# Designing a minibinder against a bacterial β-strand edge and its loops

An exposed β-strand poses a mixed chemical problem: its backbone offers hydrogen bonds, while the surrounding side chains interleave aromatic and aliphatic surface with charge. Here the target is a bacterial N,N-dimethylformamidase beta subunit-like C-terminal domain-containing protein, possibly just one domain of it.

Target sequence: MKPETIDERTGLTRGGQRVSTVPDPAGRPHRIFHRVGRFGGLSEAERARPNYAAPFDLELPNEGTLMGARNPFPPNGSADWIVSKADHWIFEGTGMRNGDRIPGLVGWEHHGEPADIPGLEVVAEGTTINSGDLESPYAATVYPGPRGNWVFNAATIFWSMGLSAPPGLVPPYSHYGRPHGPDKRVQRITANFLTACKATPDR

Starting binder: GMTNAEIEEEVAKAVLKRVEELPPEDGDVFTLHLLIDGQDIVADVIAEQISEDLLTAEVLITNKTTGYINEIIIELN

The two are predicted to dock like this:
Amino acid sequence: MKPETIDERTGLTRGGQRVSTVPDPAGRPHRIFHRVGRFGGLSEAERARPNYAAPFDLELPNEGTLMGARNPFPPNGSADWIVSKADHWIFEGTGMRNGDRIPGLVGWEHHGEPADIPGLEVVAEGTTINSGDLESPYAATVYPGPRGNWVFNAATIFWSMGLSAPPGLVPPYSHYGRPHGPDKRVQRITANFLTACKATPDR
Amino acid sequence: GMTNAEIEEEVAKAVLKRVEELPPEDGDVFTLHLLIDGQDIVADVIAEQISEDLLTAEVLITNKTTGYINEIIIELN
Repeated sequence: MKPETIDERTGLTRGGQRVSTVPDPAGRPHRIFHRVGRFGGLSEAERARPNYAAPFDLELPNEGTLMGARNPFPPNGSADWIVSKADHWIFEGTGMRNGDRIPGLVGWEHHGEPADIPGLEVVAEGTTINSGDLESPYAATVYPGPRGNWVFNAATIFWSMGLSAPPGLVPPYSHYGRPHGPDKRVQRITANFLTACKATPDR
Repeated sequence: GMTNAEIEEEVAKAVLKRVEELPPEDGDVFTLHLLIDGQDIVADVIAEQISEDLLTAEVLITNKTTGYINEIIIELN
């Protein structure tokens, strides 16, 4: 992010952000990066301009085409991680059923707009709520890659909080909740995924 | 009335004031409830240490009066 270059023609960073500067209480300047595009950061007039840097208008692949699902609108919130396809191989040995919850594991940034990828399956899904009481979808996805490999998107930046934690660590709070900590089900899901990746033939 | 960009700058000023009073560490989260230009604004904030020399605040802004939502990033140092 440091040191961002502004495209002279658009007035935006490469990430599609408008930059401004505001003073702190001591009068020191701080840069502010304003997201523009589909997240509702634009006025109607700004949306009408040609070549504004909304992610979809740049004709670049969004992260969902690699991960399986993109960051939705609103872009953050909190929720339990809820199983929706318990018979999927990723859940083998977990004992989980559809509707089972991993408390608070979805928080802050989450991914919920699944991409149109052949063979992609949604394995957990639900609805986040932000501090403004707005809802947003999340969806964990698994899809096969071109060499018989696998891609798993857990839908949450907090997945690692379910894997392990140093003694005494309290997981980060997010909006209305927080992860409850290391969870054997998260560990087993992750192990199942890694095992499937190791079994893929190299051809 | 104020534009959405002007409101976002006022949110950023409020975040900077809060950060000065209670400096965050990497991963700290807080929420501000603000009244700006007569509009009810909620700002969800997470602090992120990008590098040894750069701490940022990522802010989700929800305007409960108008339904406007956006994300901004503030350099804190």

The 77-residue binder presents a helix and a sheet, whose fourth strand pairs with the target's strand from His30 to Arg35. All structures, and all gains or losses in binding, are computed rather than measured. Each variant is compared with the parent sequence, the best design so far, and all edits are to the binder.

## 1. L54E and E71W

This variant is predicted to bind about as well as the parent sequence, which stays. Tryptophan at 71 keeps the backbone bond to the target's Arg35 and trades a salt bridge for packing against Arg35 and Phe39, plausibly an even exchange. Neither residue at 54 makes steady contact.

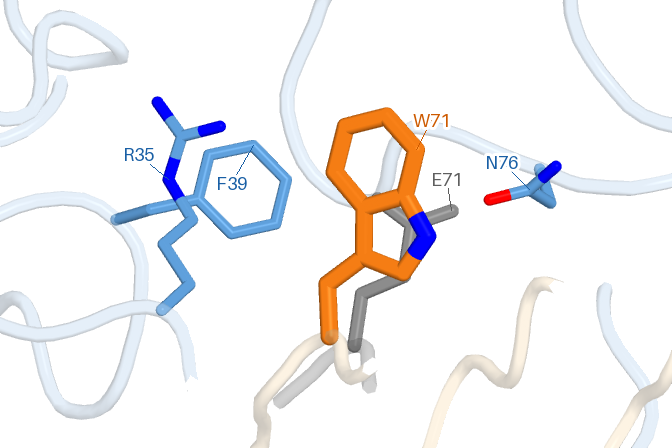
E71W beside the target's Arg35 and Phe39, with the old side chain gray, the new one orange and target residues blue. Each close-up shows one of several predicted models, with close polar atoms joined by dashes; a bond that most other predictions lack is treated as absent in the text.

## 2. G27D, T62G and I72K

The variant is expected to be a far weaker binder. No reliable pose emerges, so only the old contacts offer clues. The binder's Thr62 hydrogen-bonds to the target's Asn130, which glycine's missing side chain cannot do, and lysine brings charge where Ile72 lies against the target's Ile32 and His34. Gly27 is peripheral.

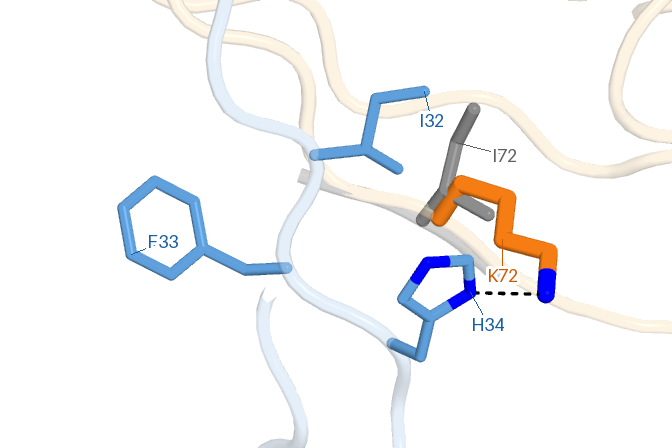
I72K near the target's Ile32, Phe33 and His34.

## 3. E9W, L60W and K64Y

Predicted binding is worse, and the pose moves. On the helix, Trp9 gives up a hydrogen bond to the target's Ser20 for one to Thr21's backbone. Trp60 keeps Pro75 but loses Asn76 and Asn130, while Tyr64 exchanges the Asp133 salt bridge for nonpolar packing. The added bulk may displace the sheet, whose bonds to the target's Asn130 and Ser131 disappear.

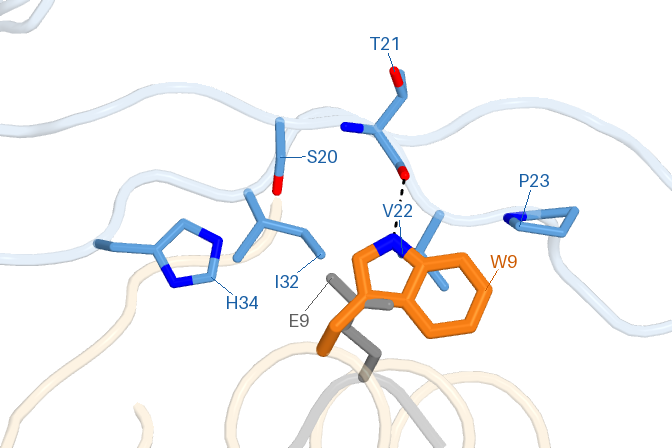
E9W near the target's Ser20, Thr21, Val22 and Pro23.

## 4. L16Y, V45L and K64I

Expected binding is essentially unchanged, and the edits are dropped. Tyr16 extends the helix's reach to the target's Val22 and Ile32, while position 45 still only grazes Trp108. Ile64 forfeits the bridge to the target's Asp133, so that pairing is either dispensable or compensated here.

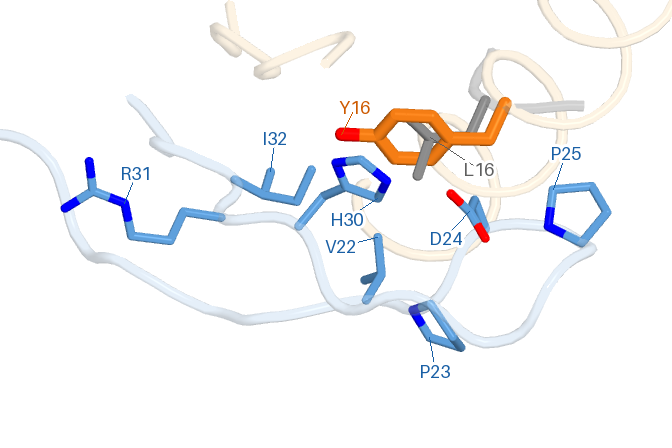
L16Y among the target's Val22, Asp24, His30 and Ile32.

## 5. E9T, V42H and N70V

This combination is expected to be a weaker binder. Shorter Thr9 loses the bond to the target's Ser20 and hardly reaches Val22. Val70 cannot replace asparagine's hydrogen bond to Arg35's backbone. His42 gains a bond to the target's Ser131 backbone, apparently too little to compensate.

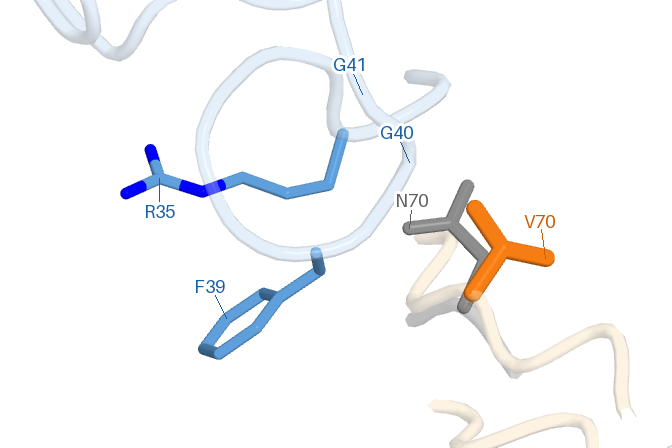
N70V beside the target's Arg35, Gly40 and Gly41.

## 6. L54N, L60Y and E75K

This variant is predicted to bind better and becomes the parent sequence. On the third strand, Tyr60 keeps the target's Pro75 and Asn76, adds packing on Trp108 and hydrogen-bonds to Glu109, which suits a ring tipped with a hydroxyl. Asn54 bonds to the target's Met1 backbone. Lys75 loses the Arg31 salt bridge but preserves the backbone pairing. No edit can be credited alone.

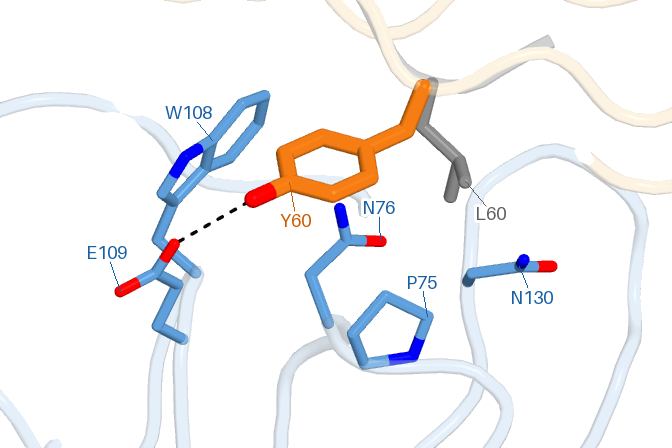
L60Y among the target's Pro75, Asn76, Trp108 and Glu109.

## 7. E9R, K17Q and K64L

Binding is predicted to be far worse. Arg9 still bonds to the target's Ser20, and Gln17 still rests on Pro25. Leu64 loses the Asp133 bridge, and the binder's Thr62 lets go of Asn130. Since variant 4 tolerates losing that bridge, the wider loosening or the charge reversal at 9 may matter more.

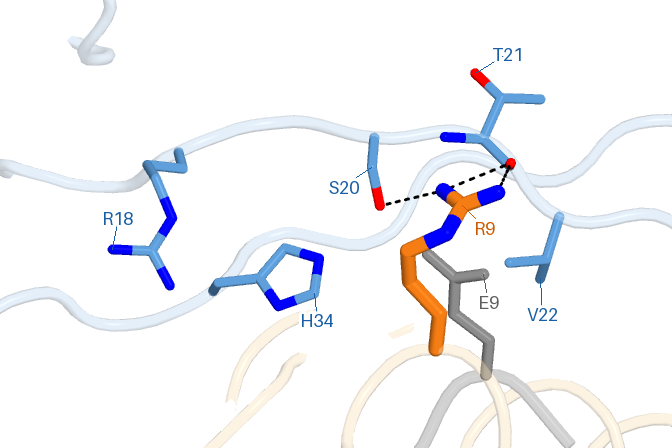
E9R near the target's Ser20, Thr21 and Val22.

## 8. E8D and I69L

These conservative edits give what is expected to be a weaker binder. Asp8, a methylene shorter than glutamate, loses the hydrogen bond to the target's His34. Leu69 touches the same Phe73, Pro74 and Leu134 as isoleucine. Lost reach is the visible explanation, though altered branching could contribute.

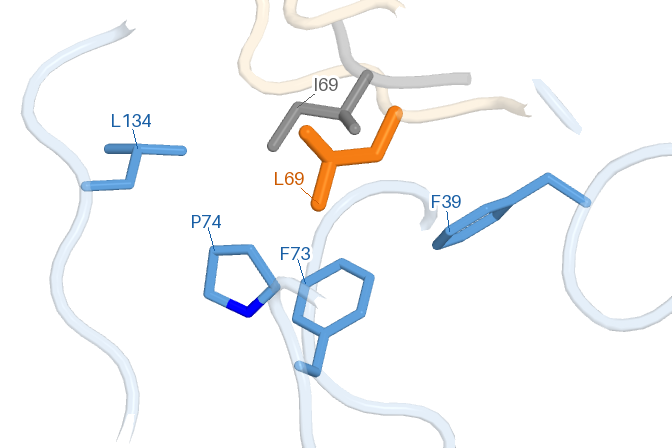
I69L against the target's Phe73, Pro74 and Leu134.

## 9. L16I and S51I

Predicted binding holds level, so the parent sequence remains. Ile16 covers the target's Asp24 and His30 as leucine does, and position 51 stays clear of the interface. Position 16 seems accommodating about shape.

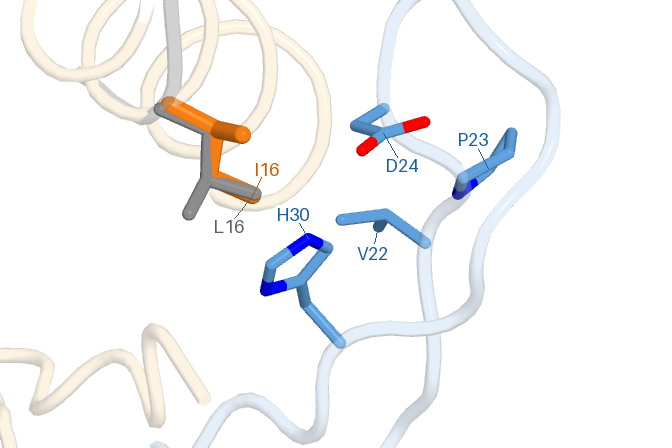
L16I beside the target's Asp24 and His30.

## 10. E20Q, V42Q and I69V

The variant is predicted to bind worse. Gln20 sheds both a salt bridge to the target's Arg28 and a likely repulsion from Asp24. Gln42 loses valine's packing on Ser131 and Gly132, and Val69 retains only Phe73. The binder's Thr62 and Lys64 also lose their polar partners, suggesting that this side of the sheet loosens.

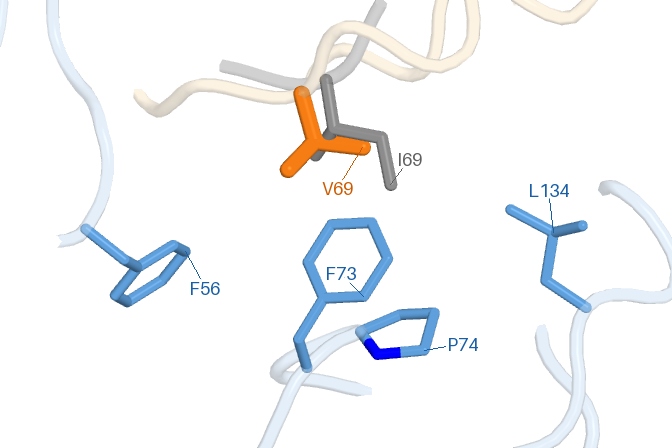
I69V near the target's Phe73, Pro74 and Leu134.

## 11. E8D and I69K

This pair is expected to make a far weaker binder. Asp8 again loses its bond to the target's His34, Lys69 keeps only Phe73, and the pose shifts. The sole difference from variant 8 is lysine for leucine, so the larger drop points to charge being unwelcome on this hydrophobic patch.

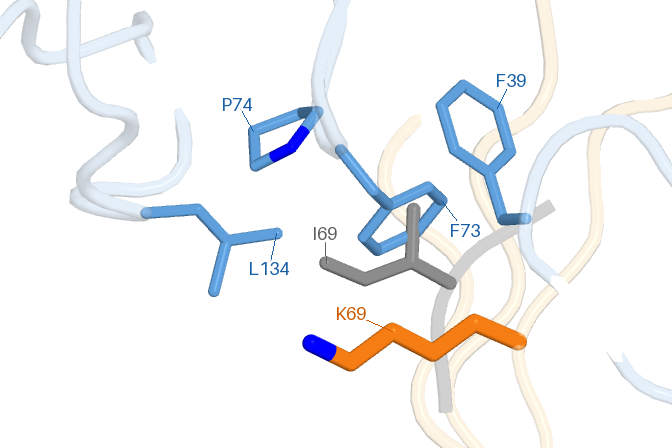
I69K near the target's Phe73, Pro74 and Leu134.

## 12. E20I, I46L and N70L

The variant is predicted to bind comparably and is set aside. Ile20 replaces charged interactions with packing on the target's Asp24 and Pro25, and Leu46 stays on Trp108. Leu70 loses the bond to Arg35's backbone, so losing that bond need not alone explain variant 5.

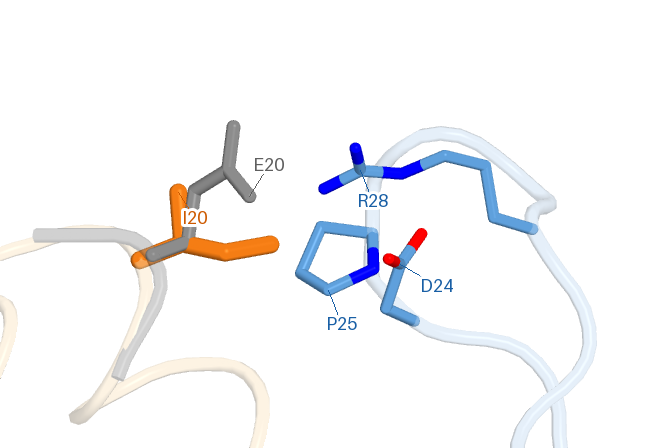
E20I near the target's Asp24, Pro25 and Arg28.

## 13. G27I, N54I and I69V

Expected binding neither rises nor falls appreciably, and the parent sequence stands. Ile27 and Ile54 make no steady contact, suggesting that the bond from 54 to the target's Met1 adds little. Val69 now packs on Phe73, Pro74 and Pro75, so valine is an unlikely sole cause of the decline in variant 10.

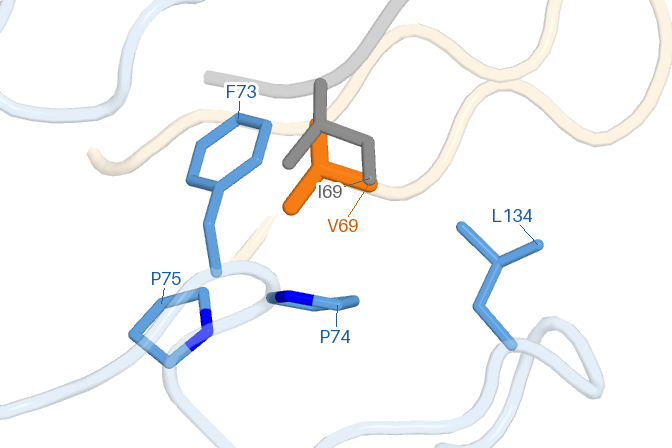
I69V against the target's Phe73, Pro74 and Pro75.

## 14. V29I and I46M

The result is expected to be a stronger binder, and both edits carry forward. Positions 29 and 46, on the first and second strands, still pack on the target's Trp108, although 29 loses Tyr173. The binder's Glu58 now packs on Trp108 and hydrogen-bonds to it. A larger isoleucine and a flexible methionine may fit the indole more closely.

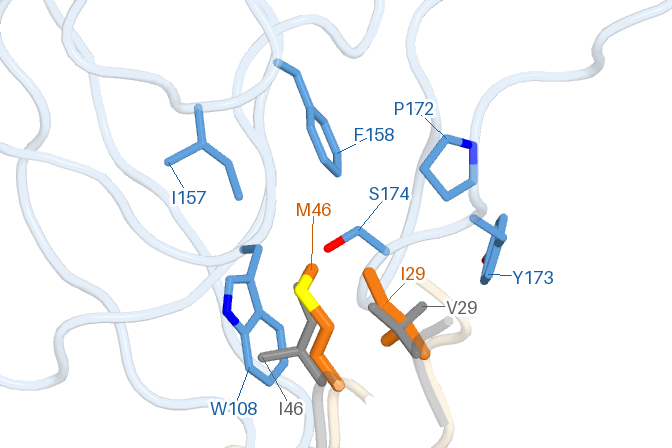
V29I and I46M near the target's Trp108 and Tyr173.

## 15. K13L, T31I and I72L

Here binding is predicted to be worse. Leu13 keeps the target's Val22, Ile31 gains packing on Ser131, and Leu72 keeps Ile32 and His34. These contacts do not explain the decline.

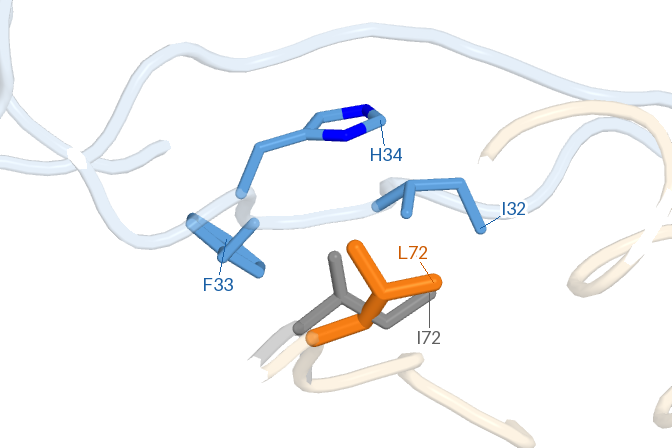
I72L against the target's Ile32 and His34.

## 16. E8Q, E58M and E71D

This variant is expected to bind much like the parent sequence, which is retained. Gln8 preserves the bond to the target's His34, suggesting that length matters more than charge. Met58 loses the hydrogen bond to Trp108 but removes a like charge near Glu109. Asp71 keeps the Arg35 salt bridge while losing the backbone pairing.

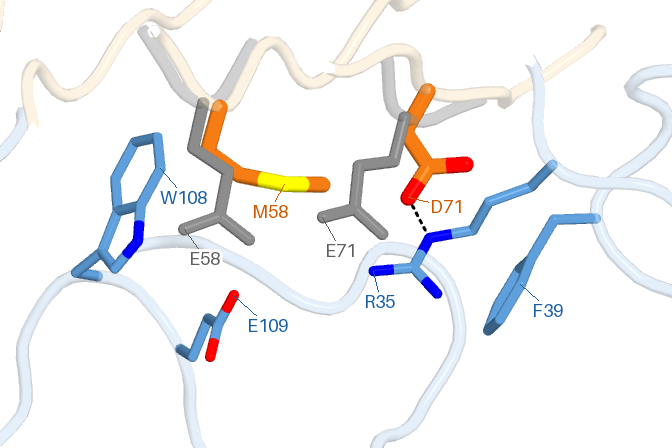
E71D and E58M with the target's Arg35, Trp108 and Glu109.

## 17. V45K and K75W

The variant is predicted to bind far worse. The pose shifts: Trp75 abandons the backbone bonds to the target's His30 and Arg31 for packing on His111 and Ile157, and the binder's Glu58 leaves Trp108. Lys45 makes no steady contact but could destabilize the binder's fold, so either edit may be responsible.

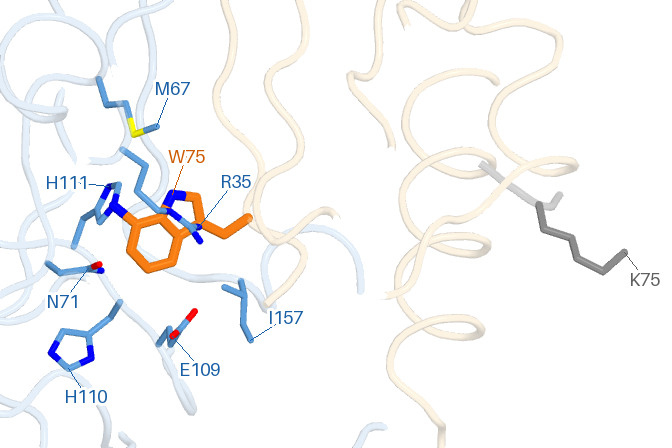
K75W near the target's His111 and Ile157, with the old binder laid onto the new pose.

## The resulting design

The best design is variant 14, carrying V29I, I46M, L54N, L60Y and E75K. It is predicted to bind far better than the start, with a confidently modelled interface.

Final sequence: GMTNAEIEEEVAKAVLKRVEELPPEDGDIFTLHLLIDGQDIVADVMAEQISEDNLTAEVYITNKTTGYINEIIIKLN

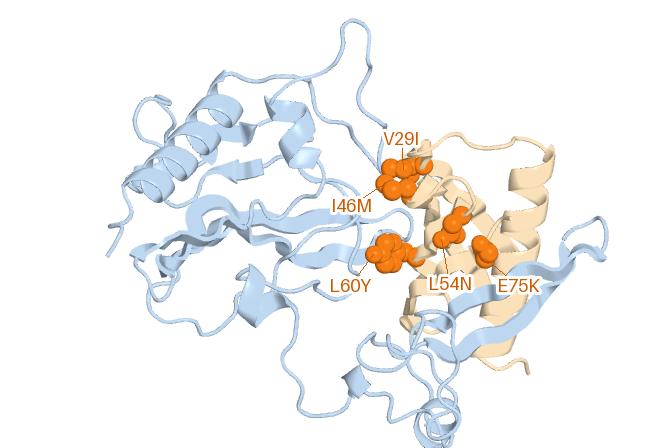
The final complex, with the target pale blue, the binder pale orange and side chains that differ from the start as orange spheres.

## What the target wants

The predictions favor a fourth strand paired with the target's His30 to Arg35 through binder positions 71, 73 and 75, with isoleucine retained at 72. They also favor enclosing the target's Trp108 with nonpolar side chains at 29 and 46 and tyrosine at 60. Both improvements add contact with this ring, though each involves several edits.

Binder position 69 suits a branched hydrophobic residue against the target's Phe73 and Pro74. Small Val42 and hydrogen-bonding Thr62 suit the target's stretch from Asn130 to Gly132. On the helix, the predictions favor glutamate or glutamine at 8 to reach the target's His34, and glutamate at 9, where every replacement appears in a poorer variant. Positions 16, 20 and 54 look permissive.

The clearest thing to avoid is lysine at 69. Lysine at 45 or 72, aspartate at 8, glycine at 62 and tryptophan at 60 or 75 also accompany weaker predicted binding, although their individual effects remain unresolved.